# Editing a minibinder against a GatB/YqeY domain-containing protein

Our target is a GatB/YqeY domain-containing protein from Katanobacteria.

Target sequence: MILDTLKTDLIEAMKAKEALKLGVIRYLLSEIKNKEIELRPQNQELNDGHIVKLLRKQVKKRIEIIEEYSKAARQDLVDKETAELEIVKDYLSKLDHEE

Starting minibinder: SKDIVDKIMDRAAEVAEEFLERGEDDDAIDMLVNLYDILEENEDDFDEEDFSDFDKKELKEIASELKEYVKENPGDKNLQKLLELLIEFLEDLQ

The predicted pose of the binder on its target:
Amino acid sequence: MILDTLKTDLIEAMKAKEALKLGVIRYLLSEIKNKEIELRPQNQELNDGHIVKLLRKQVKKRIEIIEEYSKAARQDLVDKETAELEIVKDYLSKLDHEE
Amino acid sequence: SKDIVDKIMDRAAEVAEEFLERGEDDDAIDMLVNLYDILEENEDDFDEEDFSDFDKKELKEIASELKEYVKENPGDKNLQKLLELLIEFLEDLQ
Repeated sequence: MILDTLKTDLIEAMKAKEALKLGVIRYLLSEIKNKEIELRPQNQELNDGHIVKLLRKQVKKRIEIIEEYSKAARQDLVDKETAELEIVKDYLSKLDHEE
Repeated sequence: SKDIVDKIMDRAAEVAEEFLERGEDDDAIDMLVNLYDILEENEDDFDEEDFSDFDKKELKEIASELKEYVKENPGDKNLQKLLELLIEFLEDLQ
């Protein structure tokens, strides 16, 4: 399950002091936890399909944010958000490879 | 003070790894990640004086929770050391 991979990578990012990657993984785990809580009253278990949809939303949202920062001429924020986007895409590519 | 913060962050990562390997619940791991995040967000502070009252309260709550894990795991040296460092840090913040 990708959830276990994210938890392992979280600890590795903490050890390596990779602040940007740690922040992305932390955010994704928080969103996944929120999704799990949402599913509980529906008697549904979280699965990789739910996580794929979450990651796709994150990619789309981050692209829109990058466009906003670019319009505002904030290259510093564009660079940071682009680096974060690539991390999210990397996780998404691991899941979509199974298609 | 930056040195103690780095030590706490390193030890939190080690304890989180131990908790993951032991199959501790997600709340225990989340507690350690939250500790790491609070300290990381304030890492650029020259004196660490910019900790908000909310962050200070959160750190004290983490210390209290960590004490319970230490009681339940009396042989865990990493966990004990993490708690010692956090208490020392909190005393310096007063």

Every structure and outcome here is a computed prediction, and none has been measured.

## 1. E17N

We begin with E17N, which is expected to reduce affinity sharply compared with the starting design, our reference until a mutant improves on it. E17, on the binder's first helix, lies against target I11 and forms a salt bridge with target K15. Asparagine is shorter and uncharged, so it probably does neither job well, and the calculation cannot place this mutant with confidence.

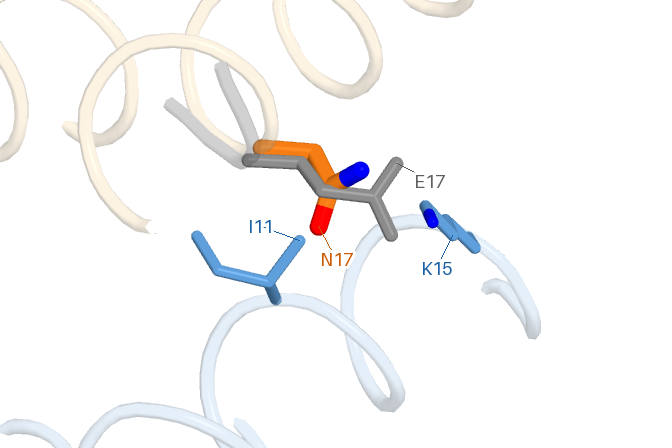
E17N beside target I11 and K15, with the old side chain in gray, the new one in orange and target residues in blue. Only one of the repeated predictions is pictured each time, with dashes for its possible hydrogen bonds; the description keeps to bonds found in a majority of the models.

## 2. A16R

One position back, A16R is strongly disfavored by the calculation. The alanine only grazes target I11, and with arginine there is no reliable binding mode. My reading is that a long, charged side chain fits poorly beside this nonpolar patch of the target.

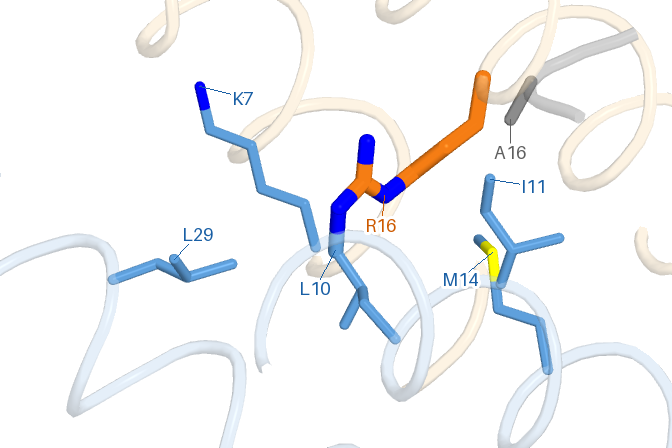
A16R with target K7, L10, I11, M14 and L29.

## 3. V33A

On the binder's second helix, V33A is expected to enhance affinity. Valine rests against target L10, M14 and R26, and alanine keeps L10 and R26. Meanwhile, binder A16 picks up target M14, and binder D30 and N34 reach target R26, by a salt bridge and by packing respectively. The smaller side chain may let its neighbors settle closer. This mutant becomes the reference.

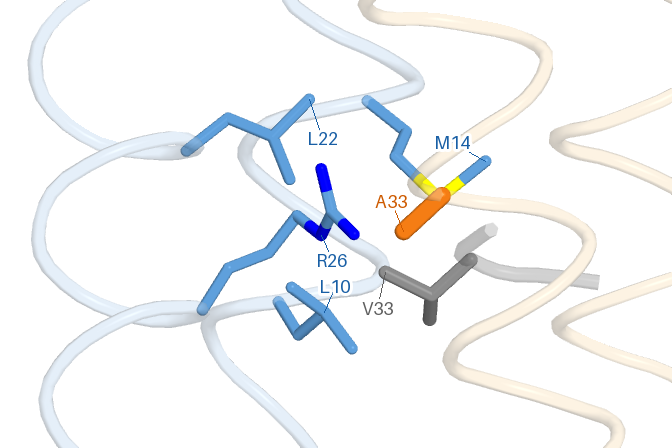
V33A among target L10, M14, L22 and R26.

## 4. L20Y

The calculation disfavors L20Y. Leucine, on the first helix, sits against target K7. Tyrosine instead meets the target's loop at K17, hydrogen bonding to its backbone, and also touches target A19. Notice that the binder has shifted to a different pose, so the new hydrogen bond may come at the expense of a better overall fit.

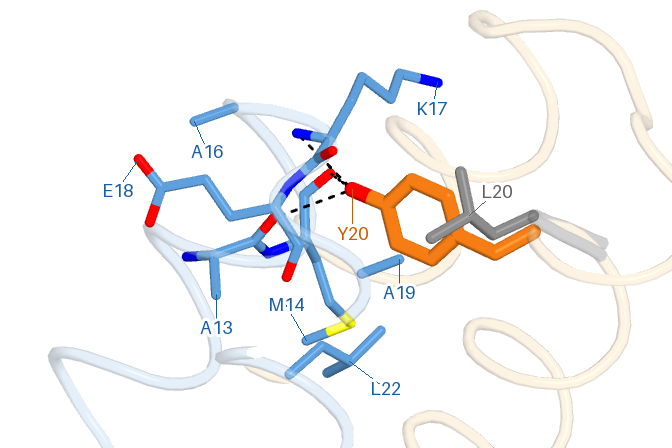
L20Y, with the old binder laid onto the new pose, near target M14, K17, E18, A19 and L22.

## 5. A12F

With A12F, we expect a large drop in affinity. This first-helix alanine just brushes target M14. A phenyl ring might seem a good partner for methionine, but the mutant has no dependable pose, which suggests that there is too little room for it.

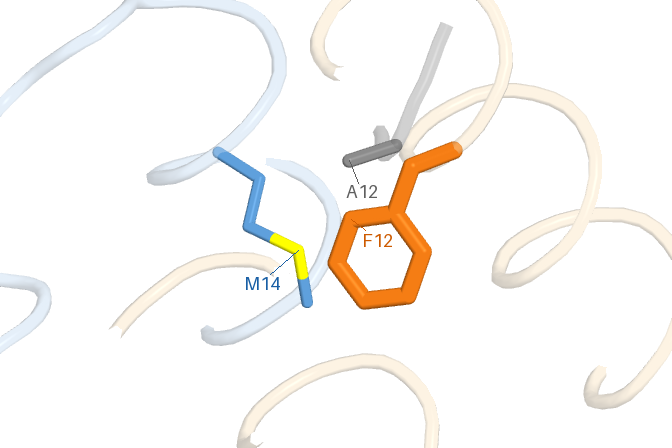
A12F next to target M14.

## 6. N34Q

N34Q leaves predicted affinity essentially unchanged. Both amides lean on target R26 from the second helix, so the extra methylene apparently adds little. We keep asparagine.

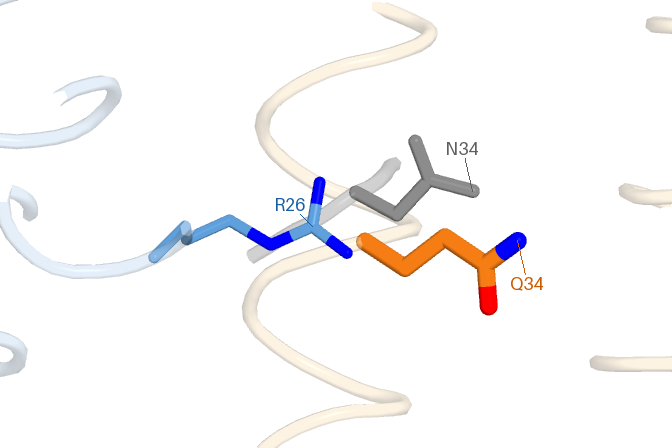
N34Q next to target R26.

## 7. A12G

Back at position 12, the calculation is indifferent to A12G. Glycine has the same marginal contact with target M14, although binder Y36 loses its hydrogen bond to that residue's backbone. Taken with A12F, this suggests that smallness matters more here than the methyl group itself. Alanine stays.

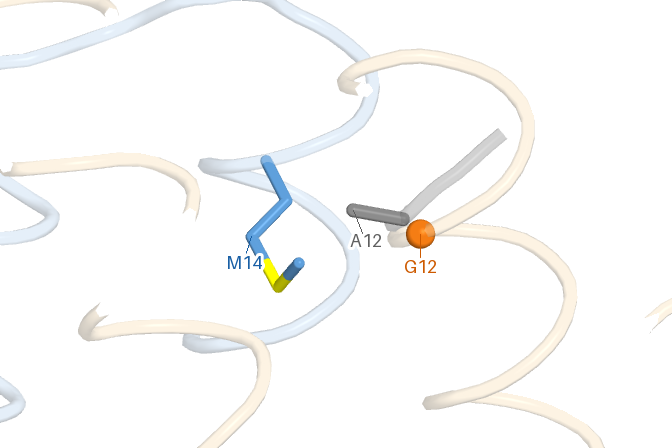
A12G next to target M14.

## 8. Y36K

Y36K is expected to reduce affinity greatly. From the second helix, tyrosine covers target M14, K17 and L22 and hydrogen bonds to the M14 backbone. With lysine, no convincing complex emerges. One possible reason is the positive charge, now placed beside nonpolar side chains and the target's own K17. This mutant alone cannot tell us whether the ring is needed.

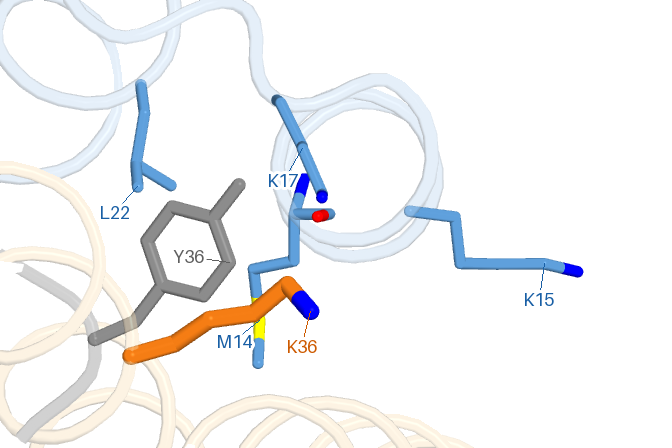
Y36K with target M14, K15, K17 and L22.

## 9. A13K

The calculation comes out heavily against A13K. The binder's alanine sits directly on target M14, and the lysine mutant cannot be docked with confidence. A long cation probably crowds that contact, and it may also be repelled by target K15.

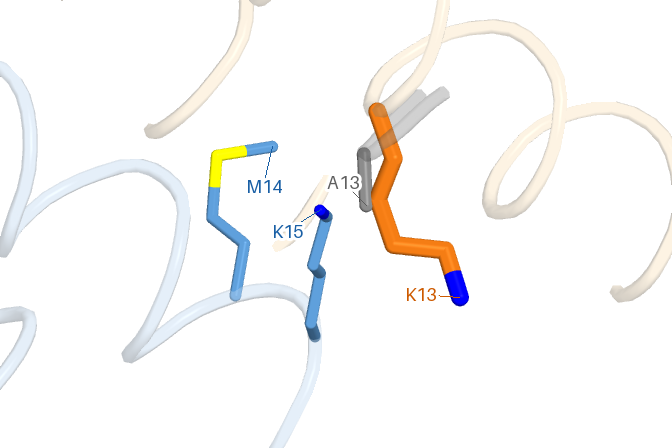
A13K beside target M14 and K15.

## 10. D27Y

D27Y makes no appreciable difference to expected affinity. The second-helix aspartate pairs with target K33, while tyrosine finds no consistent partner. So this salt bridge seems dispensable, perhaps because an exposed ion pair gains little over contact with water. The reference keeps D27.

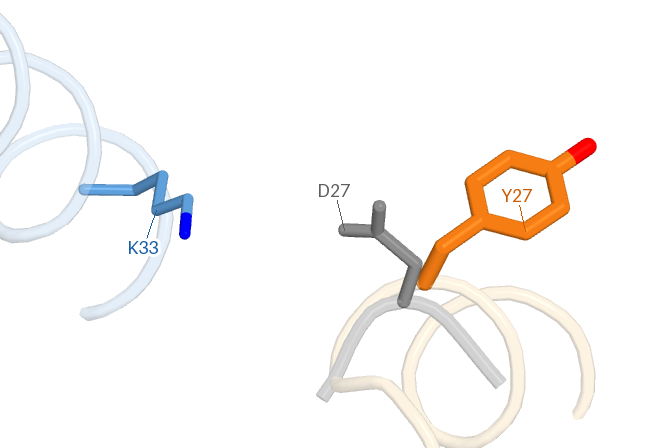
D27Y near target K33.

## 11. A12F+A13R

The double edit A12F+A13R is strongly disfavored. Two alanines facing target M14 become bulky residues, and the pose is left unresolved. A12F had this effect alone, so we cannot say what the arginine contributes, only that it offers no rescue.

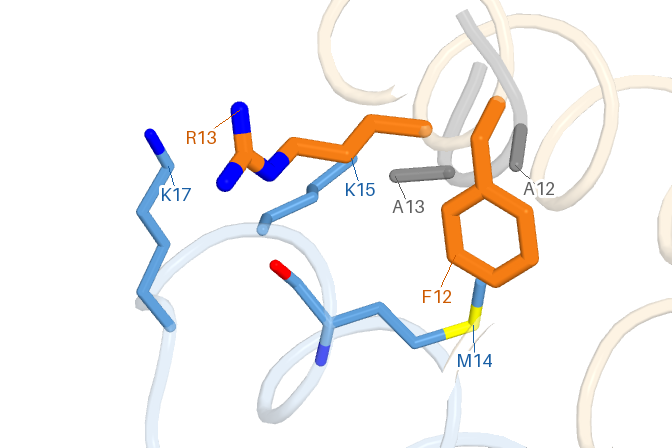
A12F+A13R, laid onto the earlier design's pose, with target M14, K15 and K17.

## 12. E17L

E17L is expected to reduce affinity. Leucine preserves the binder's packing on target I11 and removes a negative charge near target E12, but it gives up the salt bridge to target K15. The penalty is milder than for E17N, though the reference has changed since then. Together they suggest that glutamate supplies both a useful charge and a useful nonpolar stem.

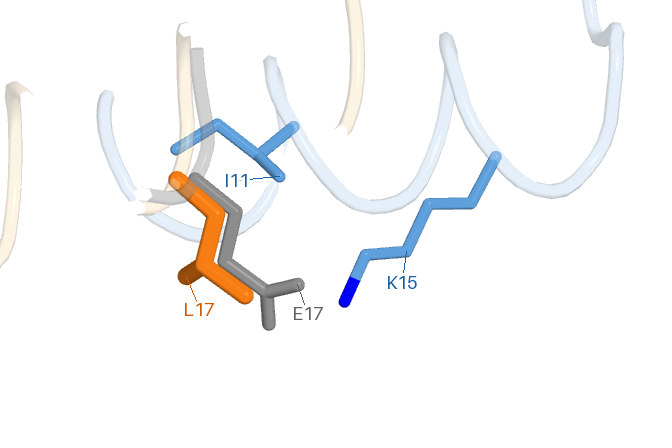
E17L beside target I11 and K15.

## 13. D30F+N34W

For D30F+N34W, the calculation shows no real preference. On the second helix, phenylalanine gives up the salt bridge to target R26 and finds no lasting replacement, while tryptophan lies against R26 as asparagine did. Binder D26 also gains packing on target K7. Gains and losses may cancel, or both may be small. We carry neither edit forward.

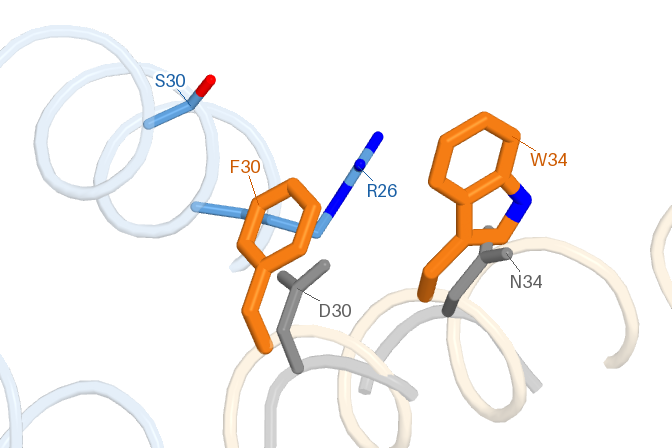
D30F+N34W with target R26 and S30.

## 14. D37Q

D37Q is favored by the calculation. This second-helix position trades a salt bridge with target R26 for a hydrogen bond to the same arginine. The contacts alone don't explain why that helps. Possibly glutamine has a better reach, or costs less to take out of water, while binder D30 already supplies a countercharge. This is our new reference.

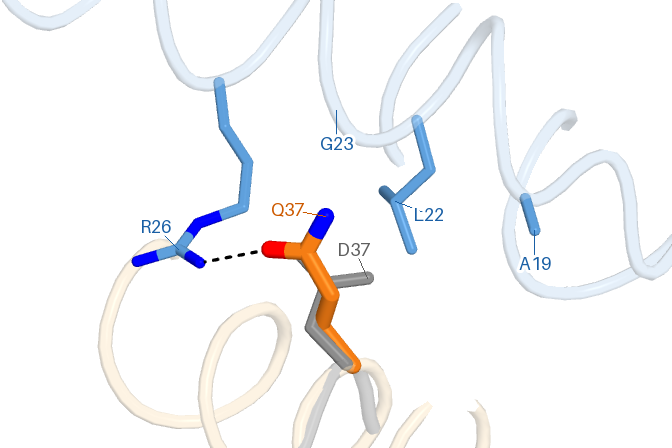
D37Q with target A19, L22, G23 and R26.

## 15. L32K

We expect L32K to reduce affinity severely. Yet leucine and lysine both only skim target M14, and binder A33 even gains a contact with it. The interface offers no clear explanation. The leucine may support the binder's own fold from the second helix, a job for which a charged residue is poorly suited.

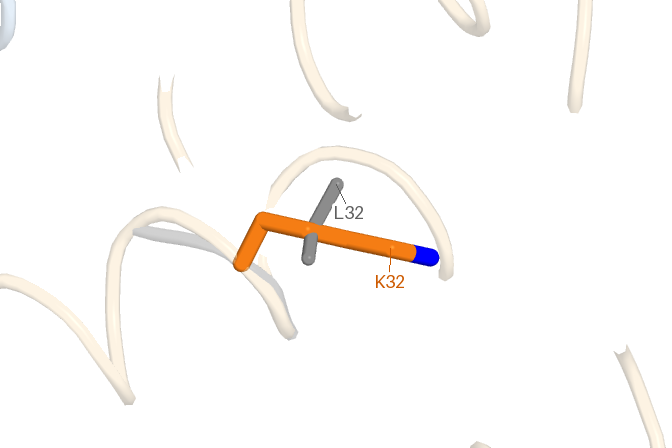
L32K, with no target residue close enough to be drawn.

## 16. I29L+Y36S

Together, I29L+Y36S are expected to enhance affinity. Both are on the second helix. Position 29 stays at the margin, grazing target K7 and L10 rather than L10 and I11. Serine still touches target M14, but loses tyrosine's backbone hydrogen bond and its contact with target L22.

Now look at the binder's first helix: D6 gains a salt bridge to target K17, M9 packs against that lysine, and A13 reaches target K15. Binder E17 also no longer sits close to target E12. Removing the ring may let the helices reseat, though we cannot credit either edit alone. Tyrosine is evidently replaceable in this setting, so the trouble with Y36K more likely came from lysine's charge or length. Both edits enter the reference.

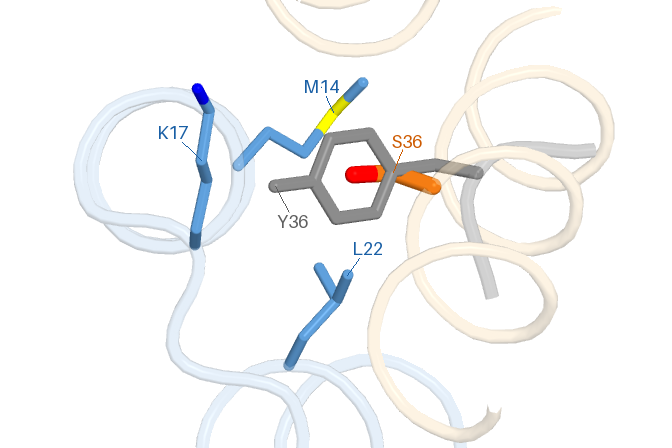
Y36S with target M14, K17 and L22.

## 17. A12R+Q37M

A12R+Q37M is disfavored by a wide margin. Arginine packs against target M14 and hydrogen bonds to its backbone, while methionine exchanges the hydrogen bond to target R26 for contact with target L22 and G23. Binder E17 and D30 add packing on target K15 and R26, respectively.

But binder D6 and D10 lose their salt bridges to target K17, and binder A13 comes off M14. Bulk at position 12 may be prying the first helix away, which would fit A12F, although the edit at 37 could share the responsibility.

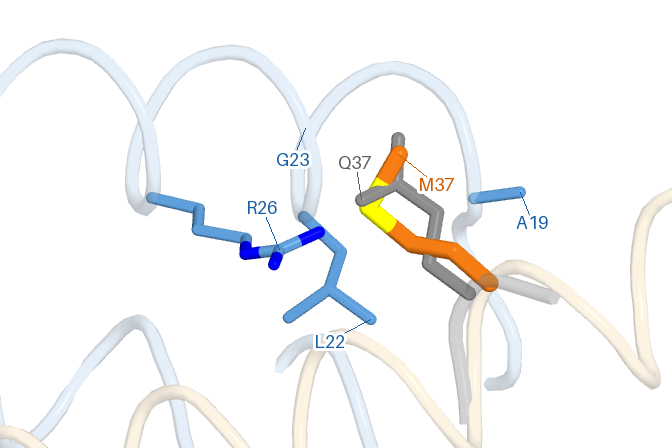
Q37M with target A19, L22, G23 and R26.

## 18. E40M

E40M is expected to enhance affinity. Glutamate, on the second helix, lies against target K17 and A19 without forming a salt bridge. Methionine keeps those contacts and extends to target L22, which binder A33 stops touching. A flexible, nonpolar side chain plausibly suits this patch better than a carboxylate does. We adopt the edit.

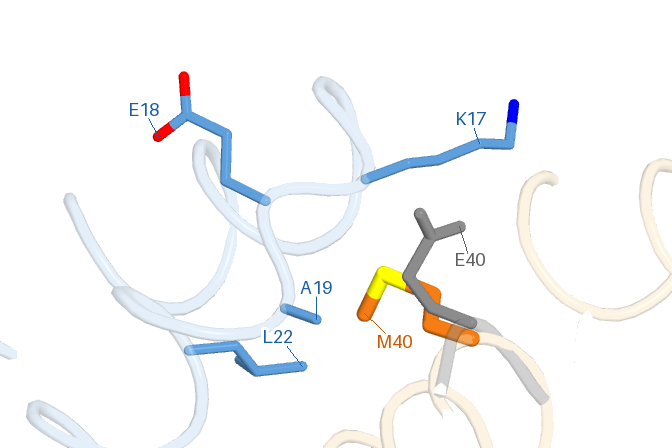
E40M with target K17, E18, A19 and L22.

## The resulting design

The best design overall carries I29L+V33A+Y36S+D37Q+E40M. The calculation strongly favors it over the start and models its interface with confidence.

Final minibinder: SKDIVDKIMDRAAEVAEEFLERGEDDDALDMLANLSQILMENEDDFDEEDFSDFDKKELKEIASELKEYVKENPGDKNLQKLLELLIEFLEDLQ

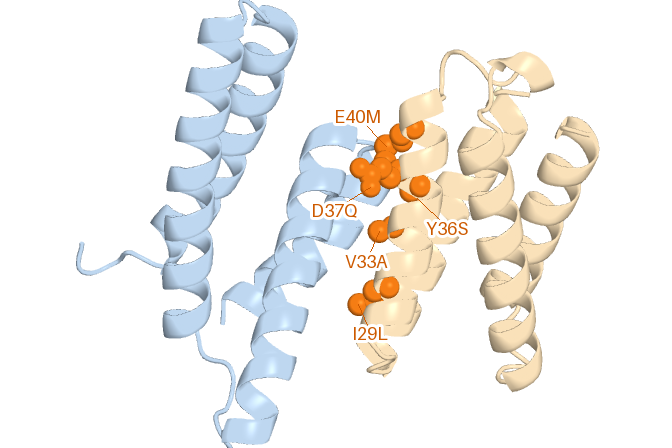
The whole final complex, with the target in pale blue, the binder in pale orange and side chains that differ from the start as orange spheres.

So what does this target want? The predictions favor small side chains over its nonpolar patch of L10, I11 and M14. Binder A13, A16 and S36 meet M14, and A33 meets L10 and R26. Position 12 tolerates alanine or glycine. Larger nonpolar residues are favored to either side, with binder L20 on target K7 and I11, and binder M40 on target K17, A19 and L22.

Around that center, the target presents positive charges, and the predictions favor acidic or polar partners. The best supported is binder E17, which both pairs with target K15 and covers I11. Binder D10 and M9 engage target K17, and binder D26 pairs with target K7, although none was edited. Target R26 is met by binder D30, N34 and Q37, with glutamine preferred over aspartate at 37. Not every salt bridge appears essential: the one from binder D27 can go at little predicted cost, as can the one from D30 when N34W accompanies the change.

Finally, the predictions argue against bulk at binder position 12, tyrosine at 20, and asparagine or leucine at 17. They also argue against long, positive side chains facing the M14 patch, at binder positions 13, 16 and 36, and against lysine in place of L32, which may support the binder's fold.